The site on ribosomal-protein-alanine N-acetyltransferase from Maritalea posed a problem of mixed chemistry. Tryptophan, leucine and proline surfaces lay among acids, amides and an arginine, so a binder had to cover nonpolar patches without leaving the neighboring polar groups short of partners.

Target sequence: MTLPNILFETERLICRPFEETDFEDLLALQSDKRVYQYVGNGQPLSSDQVRLWIDRSRKNIEINGFGTGAIVYKGQNDLIGWAGYVQPPEQETEIIYGLSEAEWGKGLGTEIVQGLVNAARGRYQIWPLHASVDPENSRSISLLKKLGFELFAKTKDEDGLDTDIYQLNA

Starting minibinder, 79 residues: MSEEEELREAALEVLRERLERRGIRFSRESADKYDVEIEVAPRDDGRVEVYFQYPGGRPFVVTFPSAEELRRALERSVQ

Here is the predicted structure of the unmutated complex.
């Protein structure tokens, strides 16, 4: 069984399956509070959790044909972020994404989410898309609204923390 | 049921309760169908960390003061 080389592509970026060599870069991002404070429950990941994420994401892509992977610049292989699709139980497919602080302010966040939306509509046929966002993450909320997502629900995440769910229909 | 299996069942019930509070119906069938990863990690200080991961998702953790506190989820589910 082979993994696809590319999950989606944008003007400047490729999203590809995680590789074992991504471990250090991904762990560094998941240990940088500037990056992780609005991701998941706002806590860092351990080495074991990063390995779990890499291994399970690769398996999911092999099985389902889509999932979560590494964001890299075209022509390079160093991981600068992540992006993909999460399937929570009994819920719509969610997009997730994150980017190294060093790469902020370059329009790359918008480019990544547009890439996820385009791939969901075209290659993967995923409808509707959800995004769960910390209500205090104004940068992500502005980005989602710009791309046509609308507030769908205000709720709690699995830890009981406030989270807003945004939705994009076909 | 072994202690390991019991703690895993308790962890599953914890997830079910959390999702139910959000209005999301969840069951063992759903956990199997969606391949939810659950790992129970006892710590030296007596705490128990429970790791959860949905397909494609970033792992998240719920921490309990003790294995007894985690097991309370099973006691609630029997009632």
């Amino acid at each position: 069984m082979t993994l696809p080389n590319i999950l989606f592509e944008t003007e400047r970026l490729i999203c590809r399956p995680f590789e074992e060599t991504d471990f250090e870069d991904l762990l560094a991002l998941q240990s940088d509070k500037r990056v992780y404070q609005y991701v998941g429950n706002g806590q860092p990941l351990s080495s074991d959790q990063v390995r779990l994420w890499i291994d399970r994401s690769r398996k999911n892509i092999e099985i389902n044909g889509f999932g979560t992977g590494a964001i890299v610049y075209k022509g390079q292989n160093d991981l600068i972020g992540w992006a993909g699709y999460v399937q929570p139980p009994e819920q719509e497919t969610e997009i997730i994404y994150g980017l190294s602080e060093a790469e902020w302010g370059k329009g790359l966040g918008t480019e990544i989410v547009q890439g996820l939306v385009n791939a969901a509509r075209g290659r993967y046929q995923i409808w509707p898309l959800h995004a769960s966002v910390d209500p205090e993450n104004s940068r992500s909320i502005s980005l989602l609204k710009k791309l046509g997502f609308e507030l769908f629900a205000k709720t709690k995440d699995e830890d009981g923390l406030d989270t807003d769910i945004y939705q994009l229909n076909a | 049921m072994s202690e390991e299996e019991e703690l895993r069942e308790a962890a599953l019930e914890v997830l079910r309760e959390r999702l139910e509070r959000r209005g999301i119906r969840f069951s063992r069938e759903s956990a199997d169908k969606y391949d939810v990863e659950i790992e129970v990690a006892p710590r030296d200080d007596g705490r128990v960390e429970v790791y959860f991961q949905y397909p494609g998702g970033r792992p998240f953790v719920v921490t309990f003061p003790s294995a007894e506190e985690l097991r309370r989820a099973l006691e609630r589910s029997v009632q």

Nothing here was measured; every structure and every effect on binding was computed. Each mutant was made from the best binder so far, called the parent sequence, and compared with it.

## Mutant 1: L19R/P59M/V61R

Here L19R/P59M/V61R was examined, and predicted binding was greatly diminished. In the parent sequence, Leu19 rested against target Glu158, Pro59 lay on target Gln49 and Trp53, and Val61 only grazed the surface. The mutant could not be placed reliably on the target. Added charges or a more flexible loop might have been responsible, but the edits could not be separated, and all were dropped.

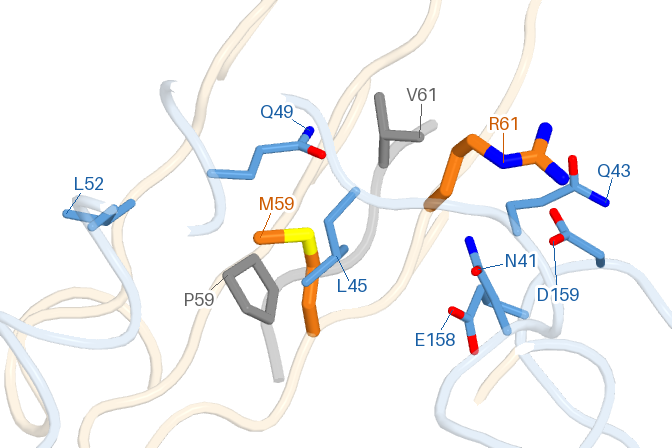
P59M and V61R near target Asn41, Gln49 and Asp159, with old side chains gray, new ones orange and target residues blue. The close-ups each come from a single predicted structure, whose polar contacts are dashed; the text goes by what most predictions agree on, which may be fewer bonds.

## Mutant 2: E37D

E37D likely made the binder neither tighter nor looser than the parent sequence. On the binder's first strand, Glu37 had touched target Leu52 and formed a salt bridge with target Arg56. The shorter aspartate lost the leucine but kept the bridge, while binder Leu19 gained contact with target Pro89. Charge seemed to matter more than reach here. The edit was not kept.

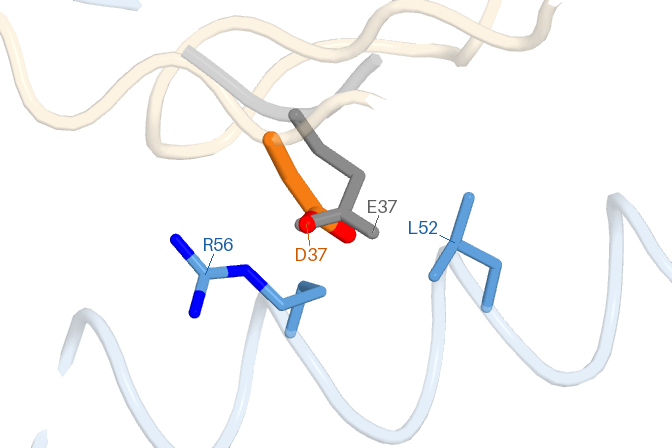
E37D beside target Leu52 and Arg56.

## Mutant 3: P59V

For P59V, the computed binding verdict was strongly unfavorable. Binder Pro59, in the loop between the second and third strands, had lain against target Gln49 and Trp53; with valine, no dependable complex emerged. Since valine is also small and nonpolar, the likely loss was the proline ring, with its shape and its restraint on the backbone. Proline stayed.

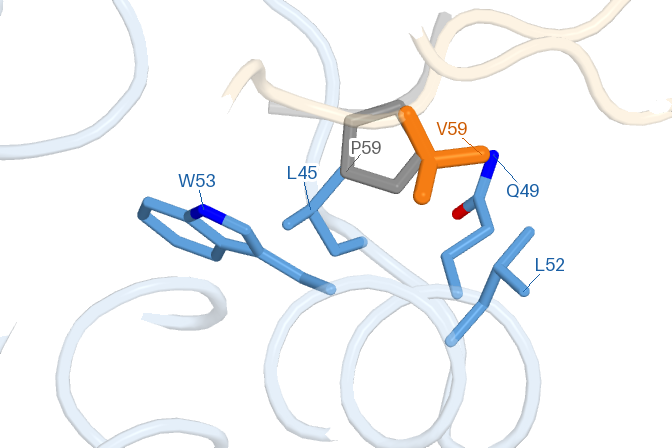
P59V among target Leu45, Gln49, Leu52 and Trp53.

## Mutant 4: I24N/Q53Y/G56M

With I24N/Q53Y/G56M in place, the binder was predicted to fall far short of the parent sequence. Binder Ile24 had contacted target Gln91, and binder Gln53 target Leu52 and Arg56. The backbone of binder Gly56 had hydrogen-bonded to target Trp53 and Thr68. Methionine may have crowded that loop, but the mutant's placement was too uncertain to show which edit did the harm. None was retained.

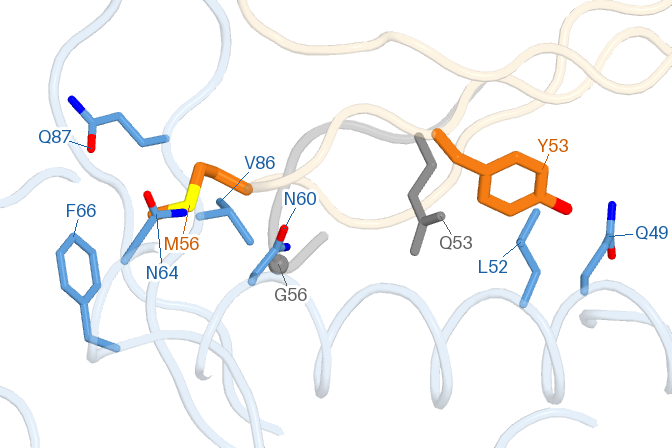
G56M and Q53Y near target Leu52, Asn60, Phe66 and Gln87.

## Mutant 5: Y54H/P55A/R58F

If Y54H/P55A/R58F were made, binding would probably be severely compromised. In the binder's loop, Tyr54 had covered target Pro88 and Pro89 and hydrogen-bonded to target Glu158, while binder Pro55 paired backbone to backbone with target Gln87. Binder Arg58 had stretched across target Val39, Leu45 and Trp53, bonding to Gln30 and the Gln43 backbone. No credible bound arrangement remained to explain the loss, and the parent sequence stood.

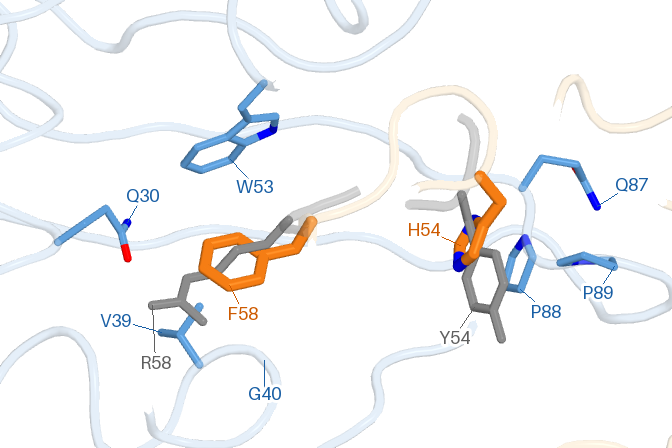
R58F and Y54H with target Gln30, Val39, Trp53, Pro88 and Pro89.

## Mutant 6: D35Q

Here D35Q was examined, and it enhanced predicted binding. Binder Asp35, in the loop before the first strand, had engaged target Arg56; glutamine instead hydrogen-bonded to target Asn64. Binder Glu39 took over from Glu37 in bridging to that arginine, and binder Gln53 left target Leu52. The longer, neutral amide plausibly reached a new partner while easing the crowding of acids around the arginine. This mutant became the parent sequence.

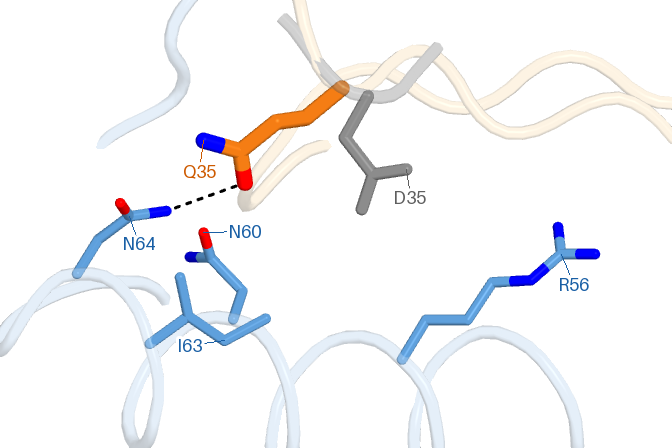
D35Q near target Arg56, Asn60, Ile63 and Asn64.

## Mutant 7: P55S/G57P/R58F

P55S/G57P/R58F likely made a far looser binder than the parent sequence. Binder Ser55 still bonded to target Gln87, binder Pro57 added contact with target Trp53 and Ile96, and binder Phe58 reached target Trp82. However, the hydrogen bonds of binder Arg58 vanished, as did the links from binder Gln35 and Glu39 to target Asn64 and Arg56. The added nonpolar contact apparently did not repay those losses, and the edits were discarded.

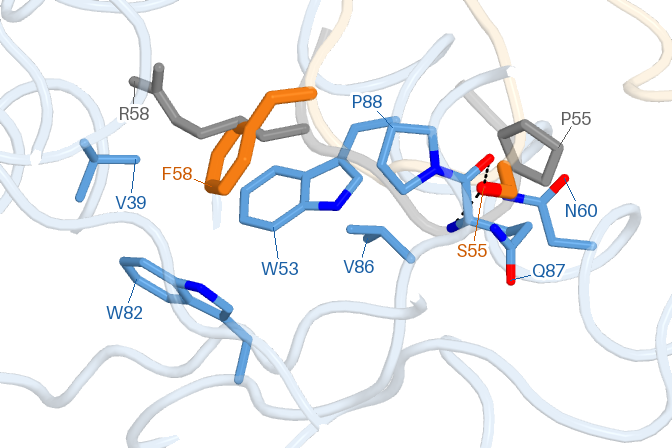
R58F and P55S with target Trp53, Asn60, Trp82 and Gln87.

## Mutant 8: R18Q/F26Y/Y51W

For R18Q/F26Y/Y51W, the predicted verdict was heavily unfavorable. On the binder's first helix, Arg18 had bonded to the backbone of target Glu158 and paired with target Asp159; glutamine made no lasting contact. Binder Tyr26 stayed on target Pro89, and binder Trp51 added target Asp48 to its contact with Gln49. Binder Gln35 and Tyr54 also lost hydrogen bonds. Removing a cation beside an acidic loop was a plausible cause, though not an isolated one. Nothing was carried forward.

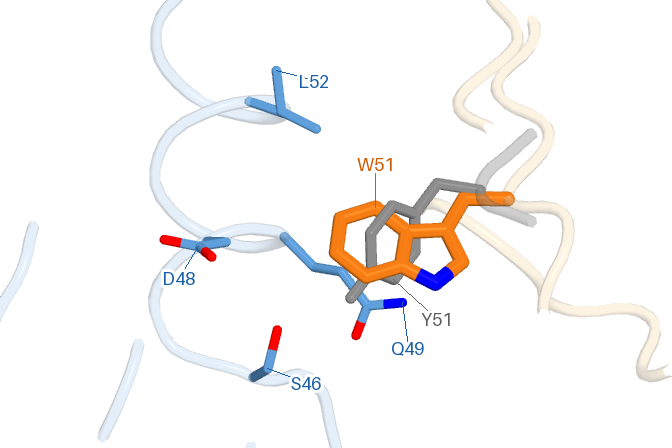
Y51W beside target Ser46, Asp48, Gln49 and Leu52.

## Mutant 9: R25S/A41F/Y51F

With R25S/A41F/Y51F in place, the binder was predicted to outbind the parent sequence. Binder Ala41 had made no persistent contact, whereas phenylalanine reached from the first strand to target Asp48, Gln49 and Leu52. On the next strand, binder Phe51 kept target Gln49 and gained Leu52. Binder Ser25, like the arginine before it, only brushed target Glu90.

Nearby, binder Arg43 gained a hydrogen bond to target Ser46, and binder Glu37 recovered its salt bridge. Fuller aromatic cover of the target helix seemed the likeliest explanation, although no edit was tested alone. All three entered the parent sequence.

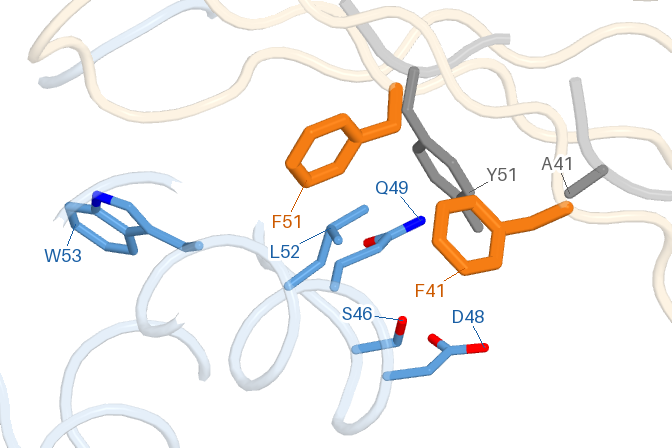
Y51F and A41F with target Asp48, Gln49 and Leu52.

## Mutant 10: R22A/I24V/E39D

If R22A/I24V/E39D were made, binding would probably be compromised. Alanine removed the hydrogen bonds from binder Arg22 to target Gln91 and Lys156, along with its salt bridge to target Glu158. Binder Val24 kept target Gln91 but lost Glu90, and binder Asp39 kept target Arg56 but lost Leu52. Each shorter side chain gave something up, so this mutant alone could not locate the cost. It was set aside.

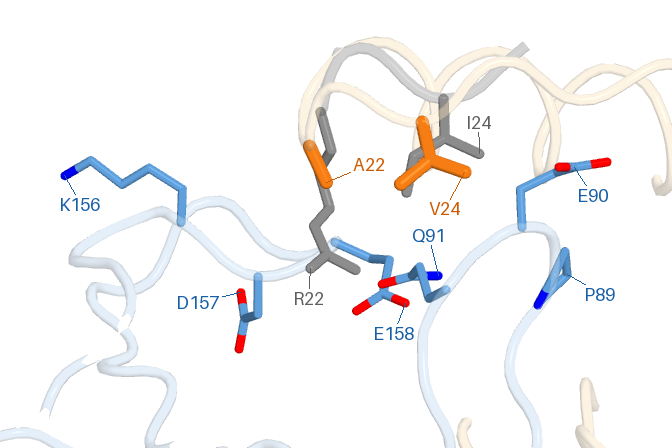
R22A and I24V near target Glu90, Gln91, Lys156 and Glu158.

## Mutant 11: E39D

Here E39D was examined alone, and it diminished modelled binding. The salt bridge to target Arg56 survived, but contact with target Leu52 did not. Further along the binder's first strand, Phe41 lost target Asp48 and Gln49, and binder Arg43 lost target Ser46. Glutamate's extra methylene probably let the charges pair while the strand stayed seated. Glutamate was retained.

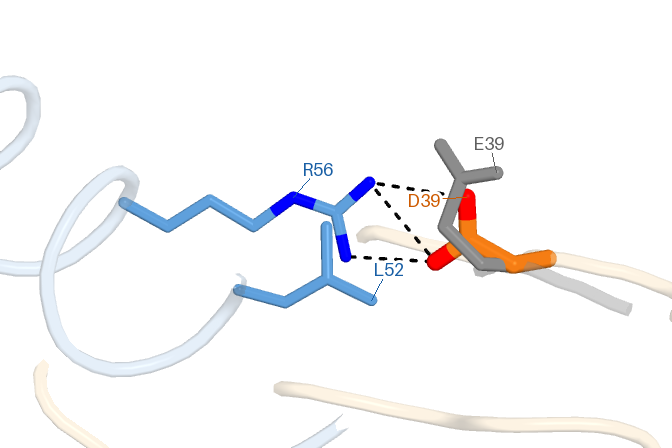
E39D beside target Leu52 and Arg56.

## Mutant 12: E20A/R22A/E39D

E20A/R22A/E39D likely made the binder looser than the parent sequence. Binder position 20 had no stable contact before or after, and binder Ala22 merely skimmed the target around Lys156. Binder Asp39 again lost target Leu52, with the same losses along the strand. E39D could have accounted for the decline by itself, leaving no clear penalty for the alanines. The parent sequence was unchanged.

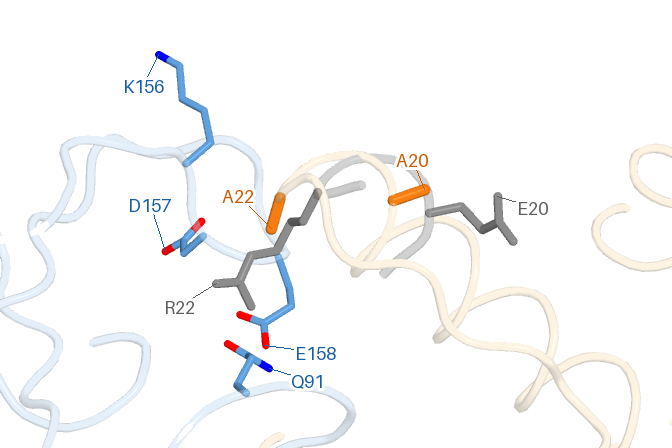
R22A and E20A with target Gln91, Lys156, Asp157 and Glu158.

## Mutant 13: V61P

For V61P, the computed verdict on binding was sharply unfavorable. On the binder's third strand, proline preserved valine's backbone hydrogen bond to target Asn41. Binder Phe41 and Glu49 lost target Gln49, and binder Arg43 lost target Ser46, but other contacts formed, so the contacts did not fully explain so large a drop. Proline lacks an amide hydrogen and may have distorted the sheet. Valine stayed.

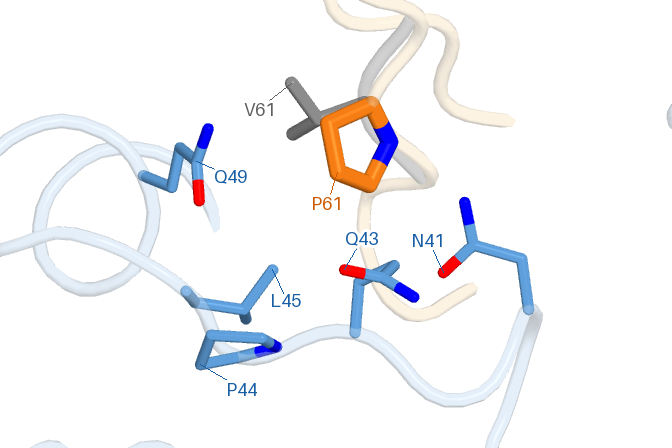
V61P near target Asn41, Gln43, Leu45 and Gln49.

## Mutant 14: R22A/D44E/R58I

With R22A/D44E/R58I in place, the binder was expected to roughly match the parent sequence. Binder Ala22 again gave up the arginine's polar bonds, and binder position 44 remained without a lasting contact. Binder Ile58 lost the hydrogen bonds to target Gln30 and Gln43 but nestled among target Val39, Trp53, Trp82 and Ile96. That nonpolar fit may have offset the polar losses. Neither arginine appeared indispensable in this combination, but the edits were not adopted.

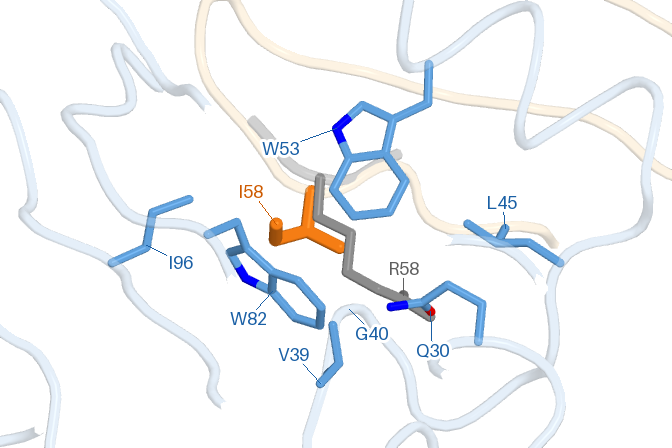
R58I among target Val39, Trp53, Trp82 and Ile96.

## Mutant 15: Y54F/P59I/F60M

If Y54F/P59I/F60M were made, binding would probably be badly compromised. Binder Tyr54 had hydrogen-bonded to target Glu158, binder Pro59 had covered target Leu45 and Trp53, and binder Phe60 had touched target Asn41. The mutant yielded no trustworthy complex and was dropped. The result echoed P59V, suggesting that the proline again mattered, though the missing tyrosine hydroxyl or the methionine could have contributed.

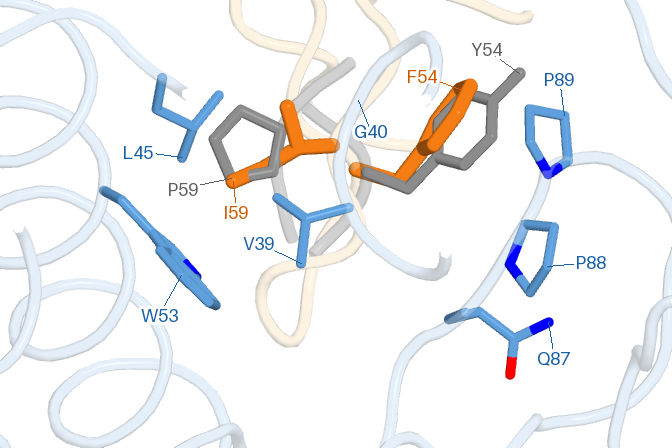
Y54F and P59I with target Leu45, Trp53, Pro88 and Pro89.

## Mutant 16: R18H/R58K/F60L

Here R18H/R58K/F60L was examined, and predicted binding fell steeply. Binder Lys58 reproduced the arginine's contacts, and binder Leu60 kept target Asn41 while adding Gly40 and Glu158. Binder His18 hydrogen-bonded to target Glu158 but lacked the salt bridge to Asp159, and binder Arg22 lost its own bridge to target Glu158. Poorer charge pairing with this acidic loop was a reasonable but unproven explanation. The edits were not kept.

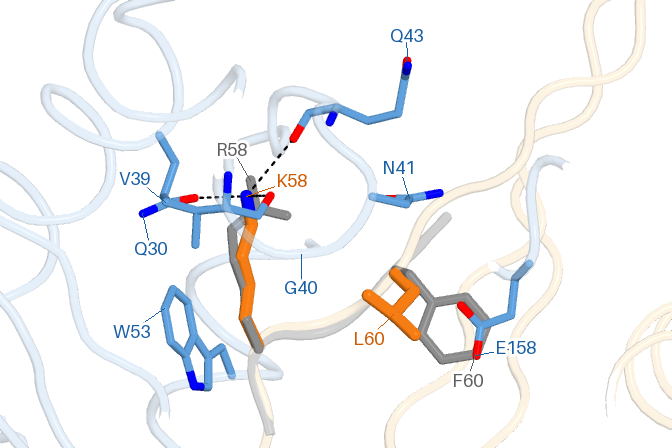
R58K and F60L near target Gln30, Val39, Asn41, Trp53 and Glu158.

## The final design

The best design was mutant 9, which carried R25S/D35Q/A41F/Y51F and was predicted to bind far better than the start.

Final sequence: MSEEEELREAALEVLRERLERRGISFSRESADKYQVEIEVFPRDDGRVEVFFQYPGGRPFVVTFPSAEELRRALERSVQ

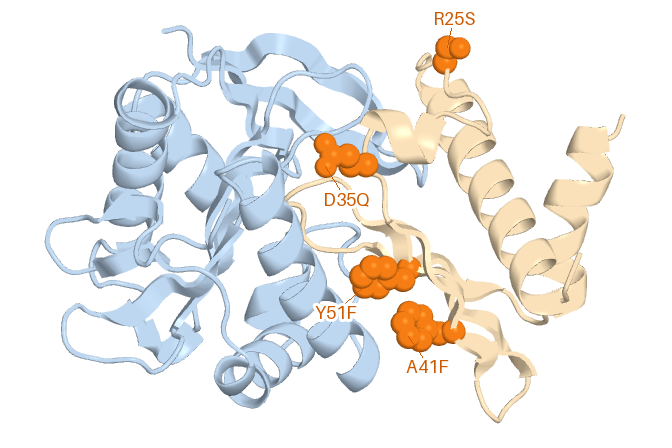
The whole final complex, with the target pale blue, the binder pale orange and side chains that differ from the start as orange spheres.

## What the predictions favored

Against the target helix bearing Gln49, Leu52 and Arg56, the predictions favored a binder sheet offering both aromatic rings and acids. Binder Phe41 and Phe51, introduced together, covered the helix, while binder Glu37 and Glu39 paired with its arginine. Aspartate was tolerated at binder position 37, but position 39 needed glutamate's length. At binder position 35, a neutral glutamine reaching target Asn64 was preferred to aspartate.

The binder loop from Tyr54 to Pro59 engaged target Trp53 and the stretch from Gln87 to Pro89, partly through its backbone. Binder Pro59 had the most direct support; Tyr54, Pro55, Gly56 and Gly57 were changed only in combinations, all of which fared far worse. Binder position 58 accepted arginine or, in one combination, isoleucine, whereas both mutants with phenylalanine there did poorly.

Opposite target Glu158 and Asp159, the predictions favored keeping binder Arg18, although it was never edited alone; binder Arg22 seemed more expendable. They argued against replacing binder Pro59, shortening binder Glu39 or putting proline into the strand at binder position 61.